Mutations in an antibody Fv modelled against a Neobacillus DUF1797 protein

Target, a DUF1797 domain-containing protein from Neobacillus: MSLAYTQILFETMRYFNHTEIYSTFKEEDQTPILSVCFKNNQYEITYHKTQNIELYDKLESVLTIIHGL

Starting Fv, with heavy chain (HC) and light chain (LC) each numbered sequentially: VH: QVQLQESGPGLVKPSETLSLTCAVSGYPVEYLAILGWIRQPPGKGLEWIGSIYVFEHTYYNPSLKSRVTISVDTSKNQFSLKLSSVTAADTAVYYCAGINLAYDRGWNWGQGTLVTVSS VL: QSVLTQPPSVSAAPGQKVTISCSGSSSNIGSYYVSWYQQLPGTAPKLLIYDNNQRASGIPDRFSGSKSGTSATLGITGLQTGDEADYYCGTDDSSKTYVFGGGTKLEIK

All structures were predicted, and every effect came from comparing computed interfaces, not from measurement.

Trial 1. HC Y59A in CDR-H2 was combined with LC Y32T in CDR-L1. HC Y59 had packed on target T19 and hydrogen-bonded to its backbone, while LC Y32 had rested against target H18. Once both mutations were introduced, the predicted interaction weakened, and the starting design remained the running best. No reliable pose emerged. Removing both rings probably left this part of the target poorly supported, but their effects could not be separated.

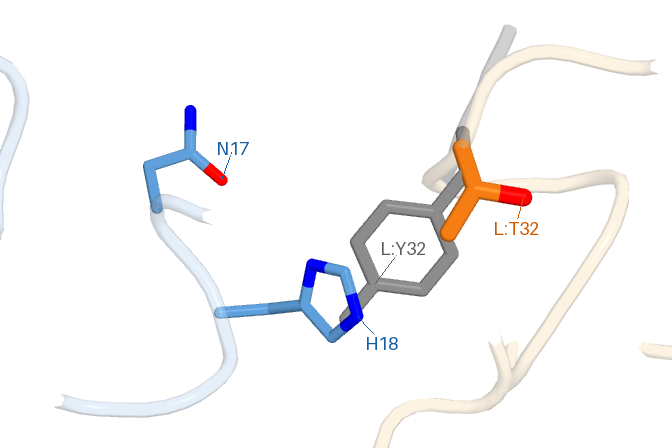
LC Y32T near target N17 and H18, with the old side chain gray, the new one orange and target residues blue. In every panel, a dashed line is a polar contact in that particular model; some don't hold up in repeat predictions, and the text doesn't count them.

Trial 2. LC D93G removed a CDR-L3 aspartate that had only grazed target H18. Following this mutation, the complex showed impaired predicted binding, and D93 was kept. The pose became uncertain. So marginal a contact hardly explained the loss, although glycine may have made the loop too flexible.

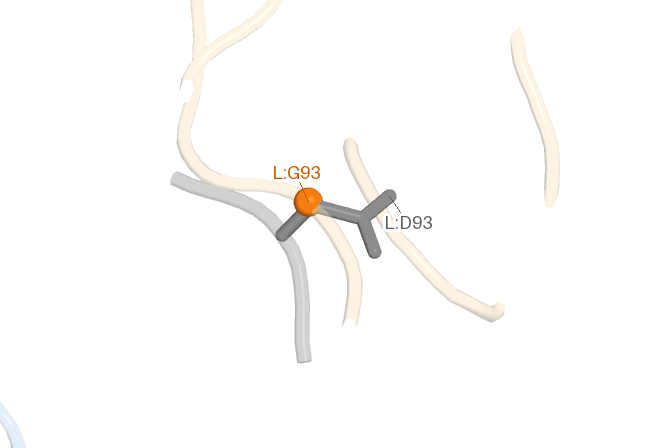
LC D93G, with no target residue close enough to be drawn.

Trial 3. HC Y59E put an acidic side chain in place of the tyrosine that packed and hydrogen-bonded at target T19. The predicted effect was that binding became neither stronger nor weaker, so the running best stood. E59 merely brushed T19, and the hydrogen bond was gone. The tyrosine's contacts therefore seemed dispensable, at least with glutamate as the replacement.

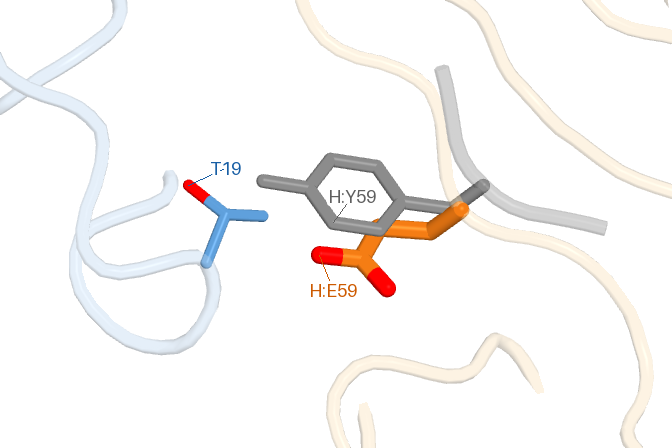
HC Y59E beside target T19.

Trial 4. HC A33H enlarged a CDR-H1 residue that had lightly touched I8 and T12 on a target helix. With histidine introduced, the modelled interaction weakened, and the mutation was dropped. The Fv could no longer be placed with confidence. A plausible reason was that the space facing the helix could hold a methyl group but not a polar ring.

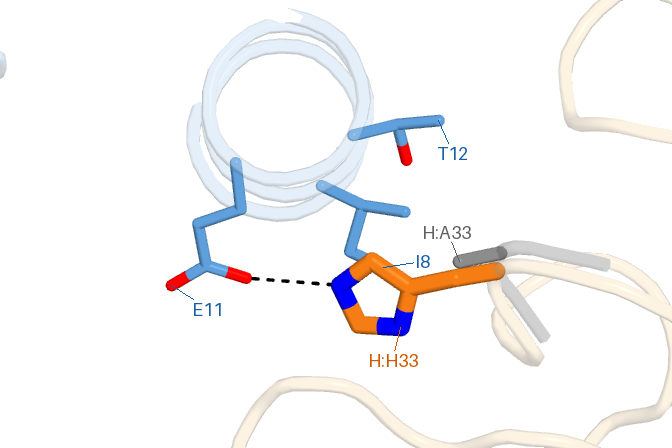
HC A33H with target I8, E11 and T12.

Trial 5. HC H57Y in CDR-H2 was paired with LC D51Q in CDR-L2. HC H57 had lain against target I21, and LC D51 had packed on and hydrogen-bonded to target Y15. Following these mutations, the complex showed improved predicted binding and became the running best. HC Y57 still packed on I21, while LC Q51 kept the Y15 packing without the hydrogen bond. A larger ring may have covered the isoleucine better, or a neutral amide may have been cheaper to bury than a carboxylate. Neither mutation could be credited alone.

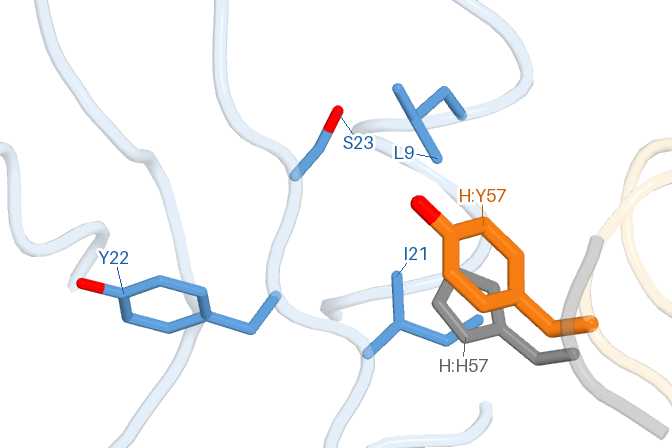
HC H57Y with target L9, I21, Y22 and S23.

Trial 6. HC F55L exchanged the CDR-H2 phenylalanine that packed on target Y5 for an aliphatic side chain. Binding was expected to be about as strong as before, and the mutation was not adopted. L55 made only glancing contact with Y5, suggesting that the packing between the rings had offered little net benefit.

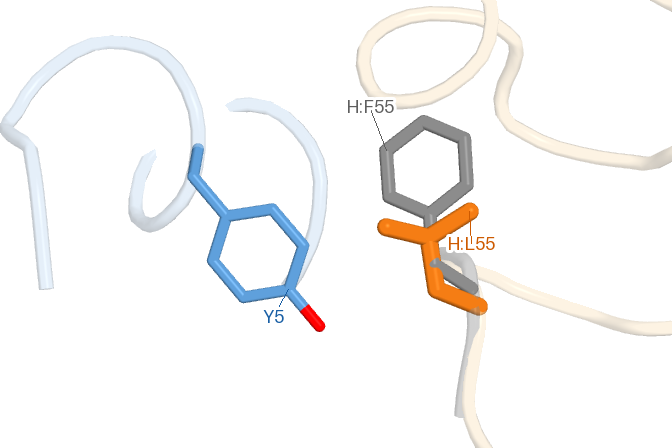
HC F55L beside target Y5.

Trial 7. LC Y33F removed the hydroxyl from a CDR-L1 tyrosine that packed on target Y15. Once it was introduced, the computed interaction weakened, so the tyrosine stayed. F33 scarcely reached Y15, and elsewhere HC Y31 lost its packing on target A4. The hydroxyl may have provided reach or helped seat the ring, even without a hydrogen bond to the target.

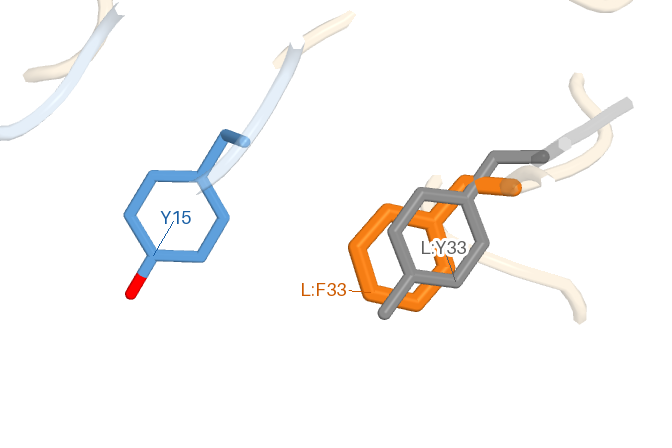
LC Y33F beside target Y15.

Trial 8. HC L101I in CDR-H3 was made together with LC Y32K. HC L101 had nestled against target E11, Y15 and F16, and LC Y32 against target H18. Following the pair, the complex showed impaired predicted binding, and neither was carried forward. There was no dependable pose to inspect. Isoleucine branches closer to the backbone than leucine, and lysine trades a flat ring for a flexible, charged chain, so either could have spoiled the fit.

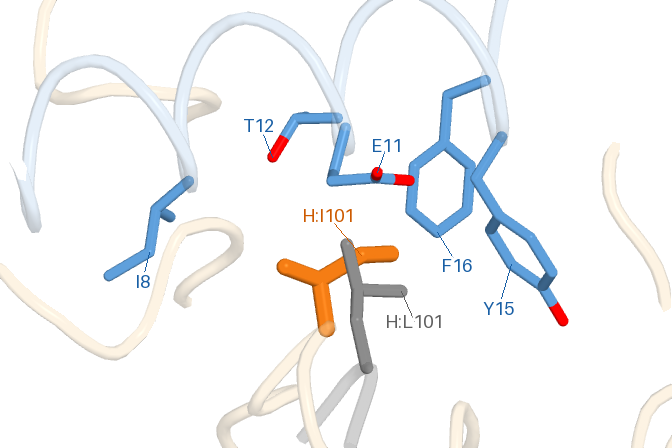
HC L101I with target I8, E11, T12, Y15 and F16.

Trial 9. HC Y57P placed proline where the tyrosine packed on I21, in a target loop. Binding was predicted to become much weaker, and Y57 was retained. The complex had no trustworthy pose. Proline removed the aromatic surface, and its restricted backbone and missing amide hydrogen may also have distorted CDR-H2.

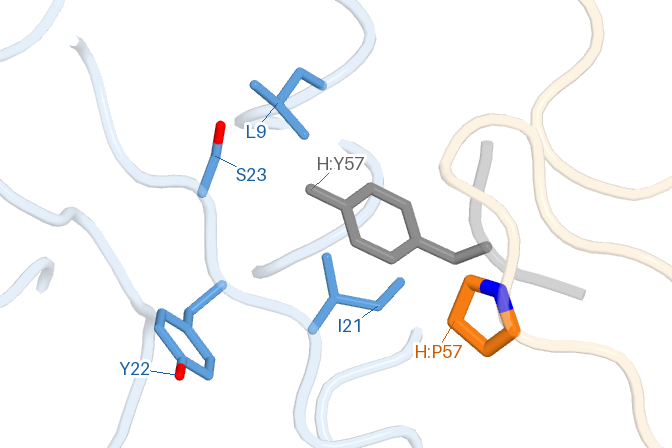
HC Y57P with target L9, I21, Y22 and S23.

Trial 10. LC Y32L changed only the tyrosine lying against target H18. Once leucine was introduced, the predicted interaction weakened sharply, leaving the running best as it was. The pose was again unresolved. This trial isolated position 32 and suggested that hydrophobicity alone could not replace the tyrosine's flat ring or polar tip. The earlier losses involving threonine and lysine were consistent with that reading.

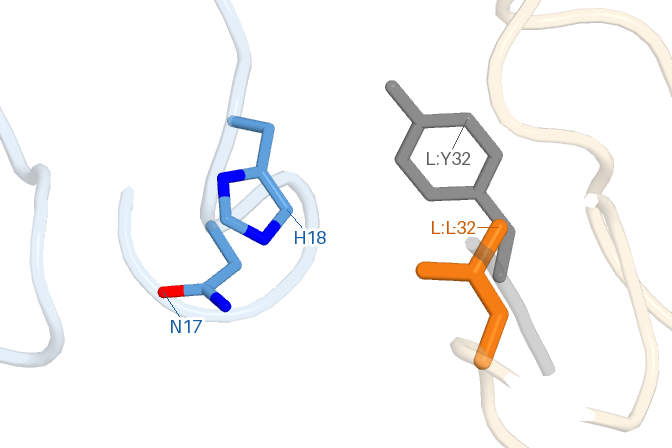
LC Y32L near target N17 and H18.

Trial 11. HC I34A shortened a CDR-H1 side chain that packed on target F16. Following this mutation, the complex showed greatly improved predicted binding and became the running best. A34 still packed on F16. Elsewhere, HC E56 gained a hydrogen bond to target Y5, while LC D92 lost its hydrogen bond to target H18. Isoleucine had perhaps crowded the phenylalanine, and alanine may have let the surfaces settle together while preserving the contact.

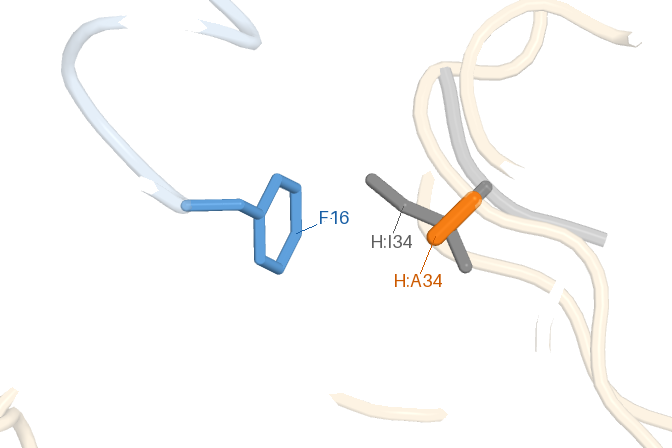
HC I34A beside target F16.

Trial 12. HC Y53N and HC Y57F altered CDR-H2 together. Y53 had packed on target T12, F16 and T19, and Y57 on target I21. Binding was expected to become much weaker, and both mutations were discarded. F57 stayed on I21, but N53 only skimmed F16 and I21, and the pose shifted. HC A33 gained packing on target T12, and HC F55 moved from target Y5 to L9 and T12. HC Y31 and V54 lost their packing on target A4 and I8, respectively. Loss of the ring at 53 was the more plausible cause, though this trial did not isolate it.

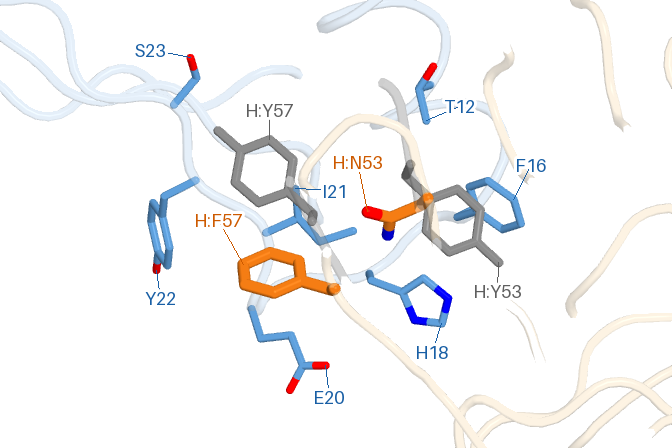
HC Y53N and HC Y57F with target T12, F16, H18, E20, I21, Y22 and S23.

Trial 13. HC Y53F took the hydroxyl off the ring that contacted target T12, F16 and T19. Once it was introduced, the modelled interaction persisted essentially unaltered, and the running best kept its tyrosine. F53 packed on the same residues. Taken with the asparagine variant, this suggested that the aromatic surface mattered here and the hydroxyl added little.

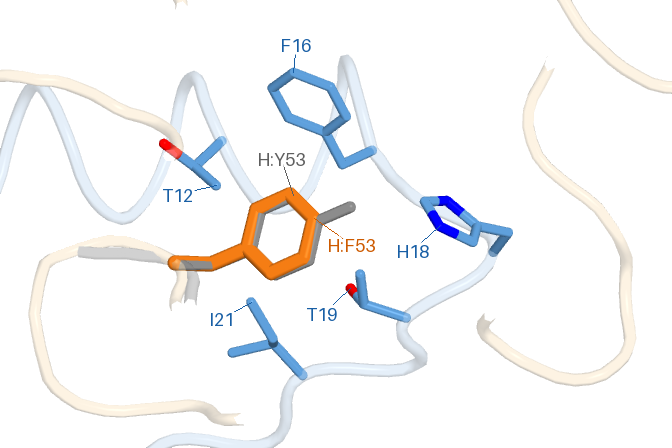
HC Y53F with target T12, F16, H18, T19 and I21.

Trial 14. HC L101T put a smaller, polar residue in place of the leucine packed against target E11, Y15 and F16. Following this mutation, the complex showed severely impaired predicted binding, so leucine remained. T101 hydrogen-bonded to E11 and packed only on F16. HC Y53 and LC D92 gained hydrogen bonds to target H18, and HC R105 exchanged its backbone hydrogen bond to target Y15 for a side-chain one. However, HC A34 lost its packing on F16, as did LC Y33 on Y15. The new polar contacts apparently could not compensate for looser packing around the target's aromatic rings. Threonine also shared its beta branch with the isoleucine tried earlier, hinting that leucine's shape mattered.

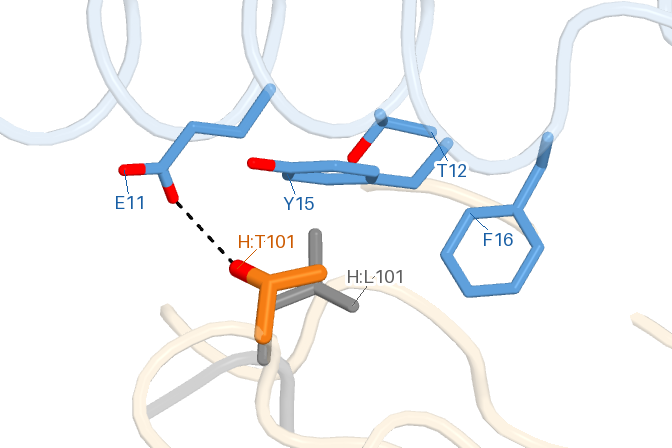
HC L101T with target E11, T12, Y15 and F16.

Trial 15. LC K96Q neutralized a CDR-L3 lysine that had packed on target T19 and E20 and formed a salt bridge with E20. The computed effect on binding was negligible, and the mutation was not kept. Q96 lost the E20 contacts but packed on T19 and hydrogen-bonded to its backbone. The new bond may have offset the salt bridge, or the charge pair may have been worth little in competition with water.

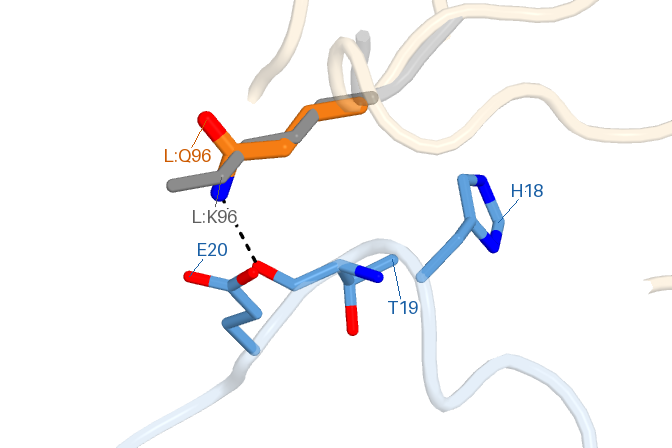
LC K96Q with target H18, T19 and E20.

Trial 16. HC F55V replaced the ring packed on target Y5 with a short, branched side chain. Once valine was introduced, the predicted interaction strengthened, and this design became the running best. V55 hardly touched Y5, but HC A33 now packed on target T12 and HC Y53 on target I21. Leucine had likewise given up the Y5 packing without any gain, so losing that contact was not the explanation. Valine's smaller size or backbone preferences may have helped neighbouring residues approach the target.

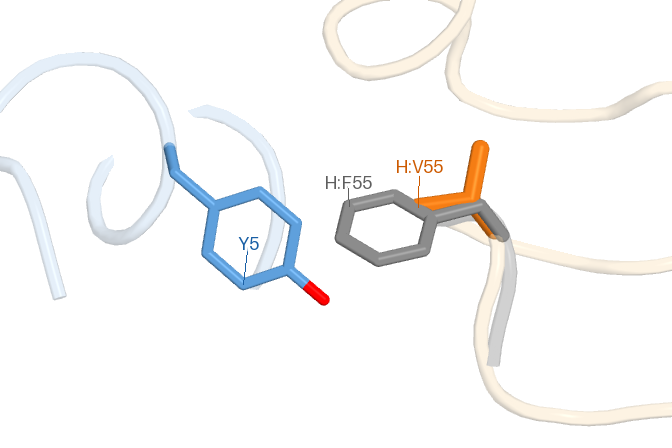
HC F55V beside target Y5.

Trial 17. LC S94G removed a CDR-L3 side chain that had no persistent contact with the target. Following this mutation, the complex showed about the same predicted binding, and the running best was unchanged. G94 made no lasting contact either. Unlike neighbouring LC D93, this position tolerated glycine, perhaps because it did less to shape the loop.

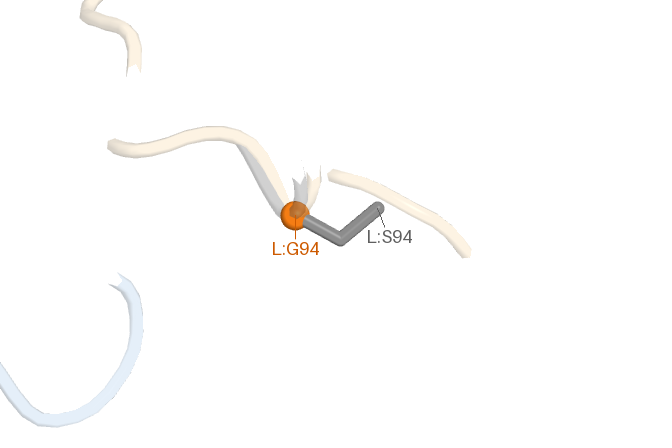
LC S94G, with no target residue near enough to be shown.

Trial 18. HC Y31M substituted a flexible, nonpolar chain for the CDR-H1 tyrosine lying across target A4, Y5 and I8. Binding was expected to be neither stronger nor weaker, and Y31 was retained. M31 kept the packing on A4 and I8 but lost Y5. Covering the aliphatic part of this helix face appeared to be sufficient.

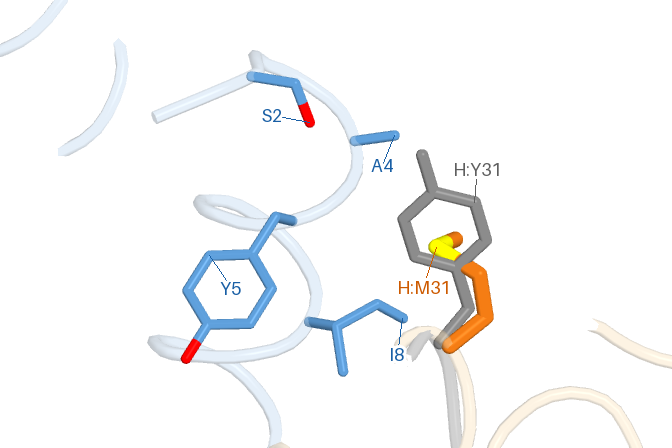
HC Y31M with target S2, A4, Y5 and I8.

The best design overall came from trial 16 and carried HC I34A, HC F55V, HC H57Y and LC D51Q. Its interface was modelled with confidence, and its predicted binding was far better than that of the starting Fv.

Final sequence: VH: QVQLQESGPGLVKPSETLSLTCAVSGYPVEYLAALGWIRQPPGKGLEWIGSIYVVEYTYYNPSLKSRVTISVDTSKNQFSLKLSSVTAADTAVYYCAGINLAYDRGWNWGQGTLVTVSS VL: QSVLTQPPSVSAAPGQKVTISCSGSSSNIGSYYVSWYQQLPGTAPKLLIYQNNQRASGIPDRFSGSKSGTSATLGITGLQTGDEADYYCGTDDSSKTYVFGGGTKLEIK

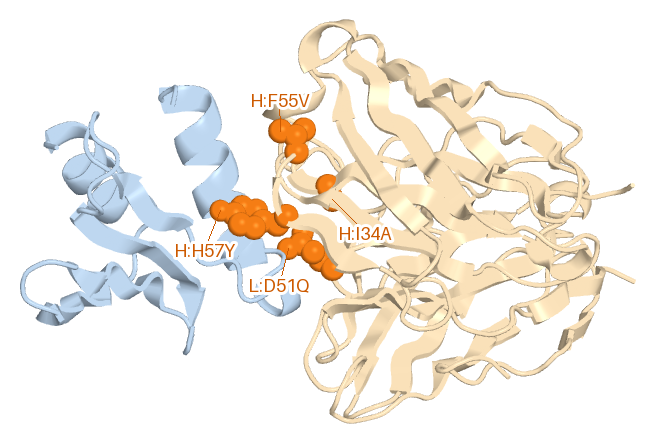
The whole final complex, with the target pale blue, the binder pale orange and the side chains that differ from the start shown as orange spheres.

For this target, the predictions favored close packing around Y15 and F16, with leucine at HC 101, tyrosine at LC 33 and the small alanine at HC 34. HC I99, HC R105 and LC Q51 completed that patch. They also favored an aromatic ring at HC 53, either tyrosine or phenylalanine, against target T12, F16 and T19, and tyrosine at LC 32 against target H18. Tyrosine at HC 57 covered target I21, although its benefit was seen only together with LC D51Q.

Along the target helix from A4 to T12, the preferred residues were compact: alanine at HC 33 and valine at HC 55. Between them, HC V54 packed on target Y5, I8, L9 and T12 but was never varied. HC 31 accepted either tyrosine or methionine. The contacts of HC Y59 and LC K96 with target T19 and E20 proved replaceable one residue at a time.

The predictions argued against extra bulk at HC 33 and 34, proline at HC 57, glycine at LC 93, and replacing either CDR-L1 tyrosine. They also disfavored trading the packing of HC L101 for hydrogen bonds. Overall, they favored side chains sized to fit the target's hydrophobic and aromatic surface over additional polar contacts.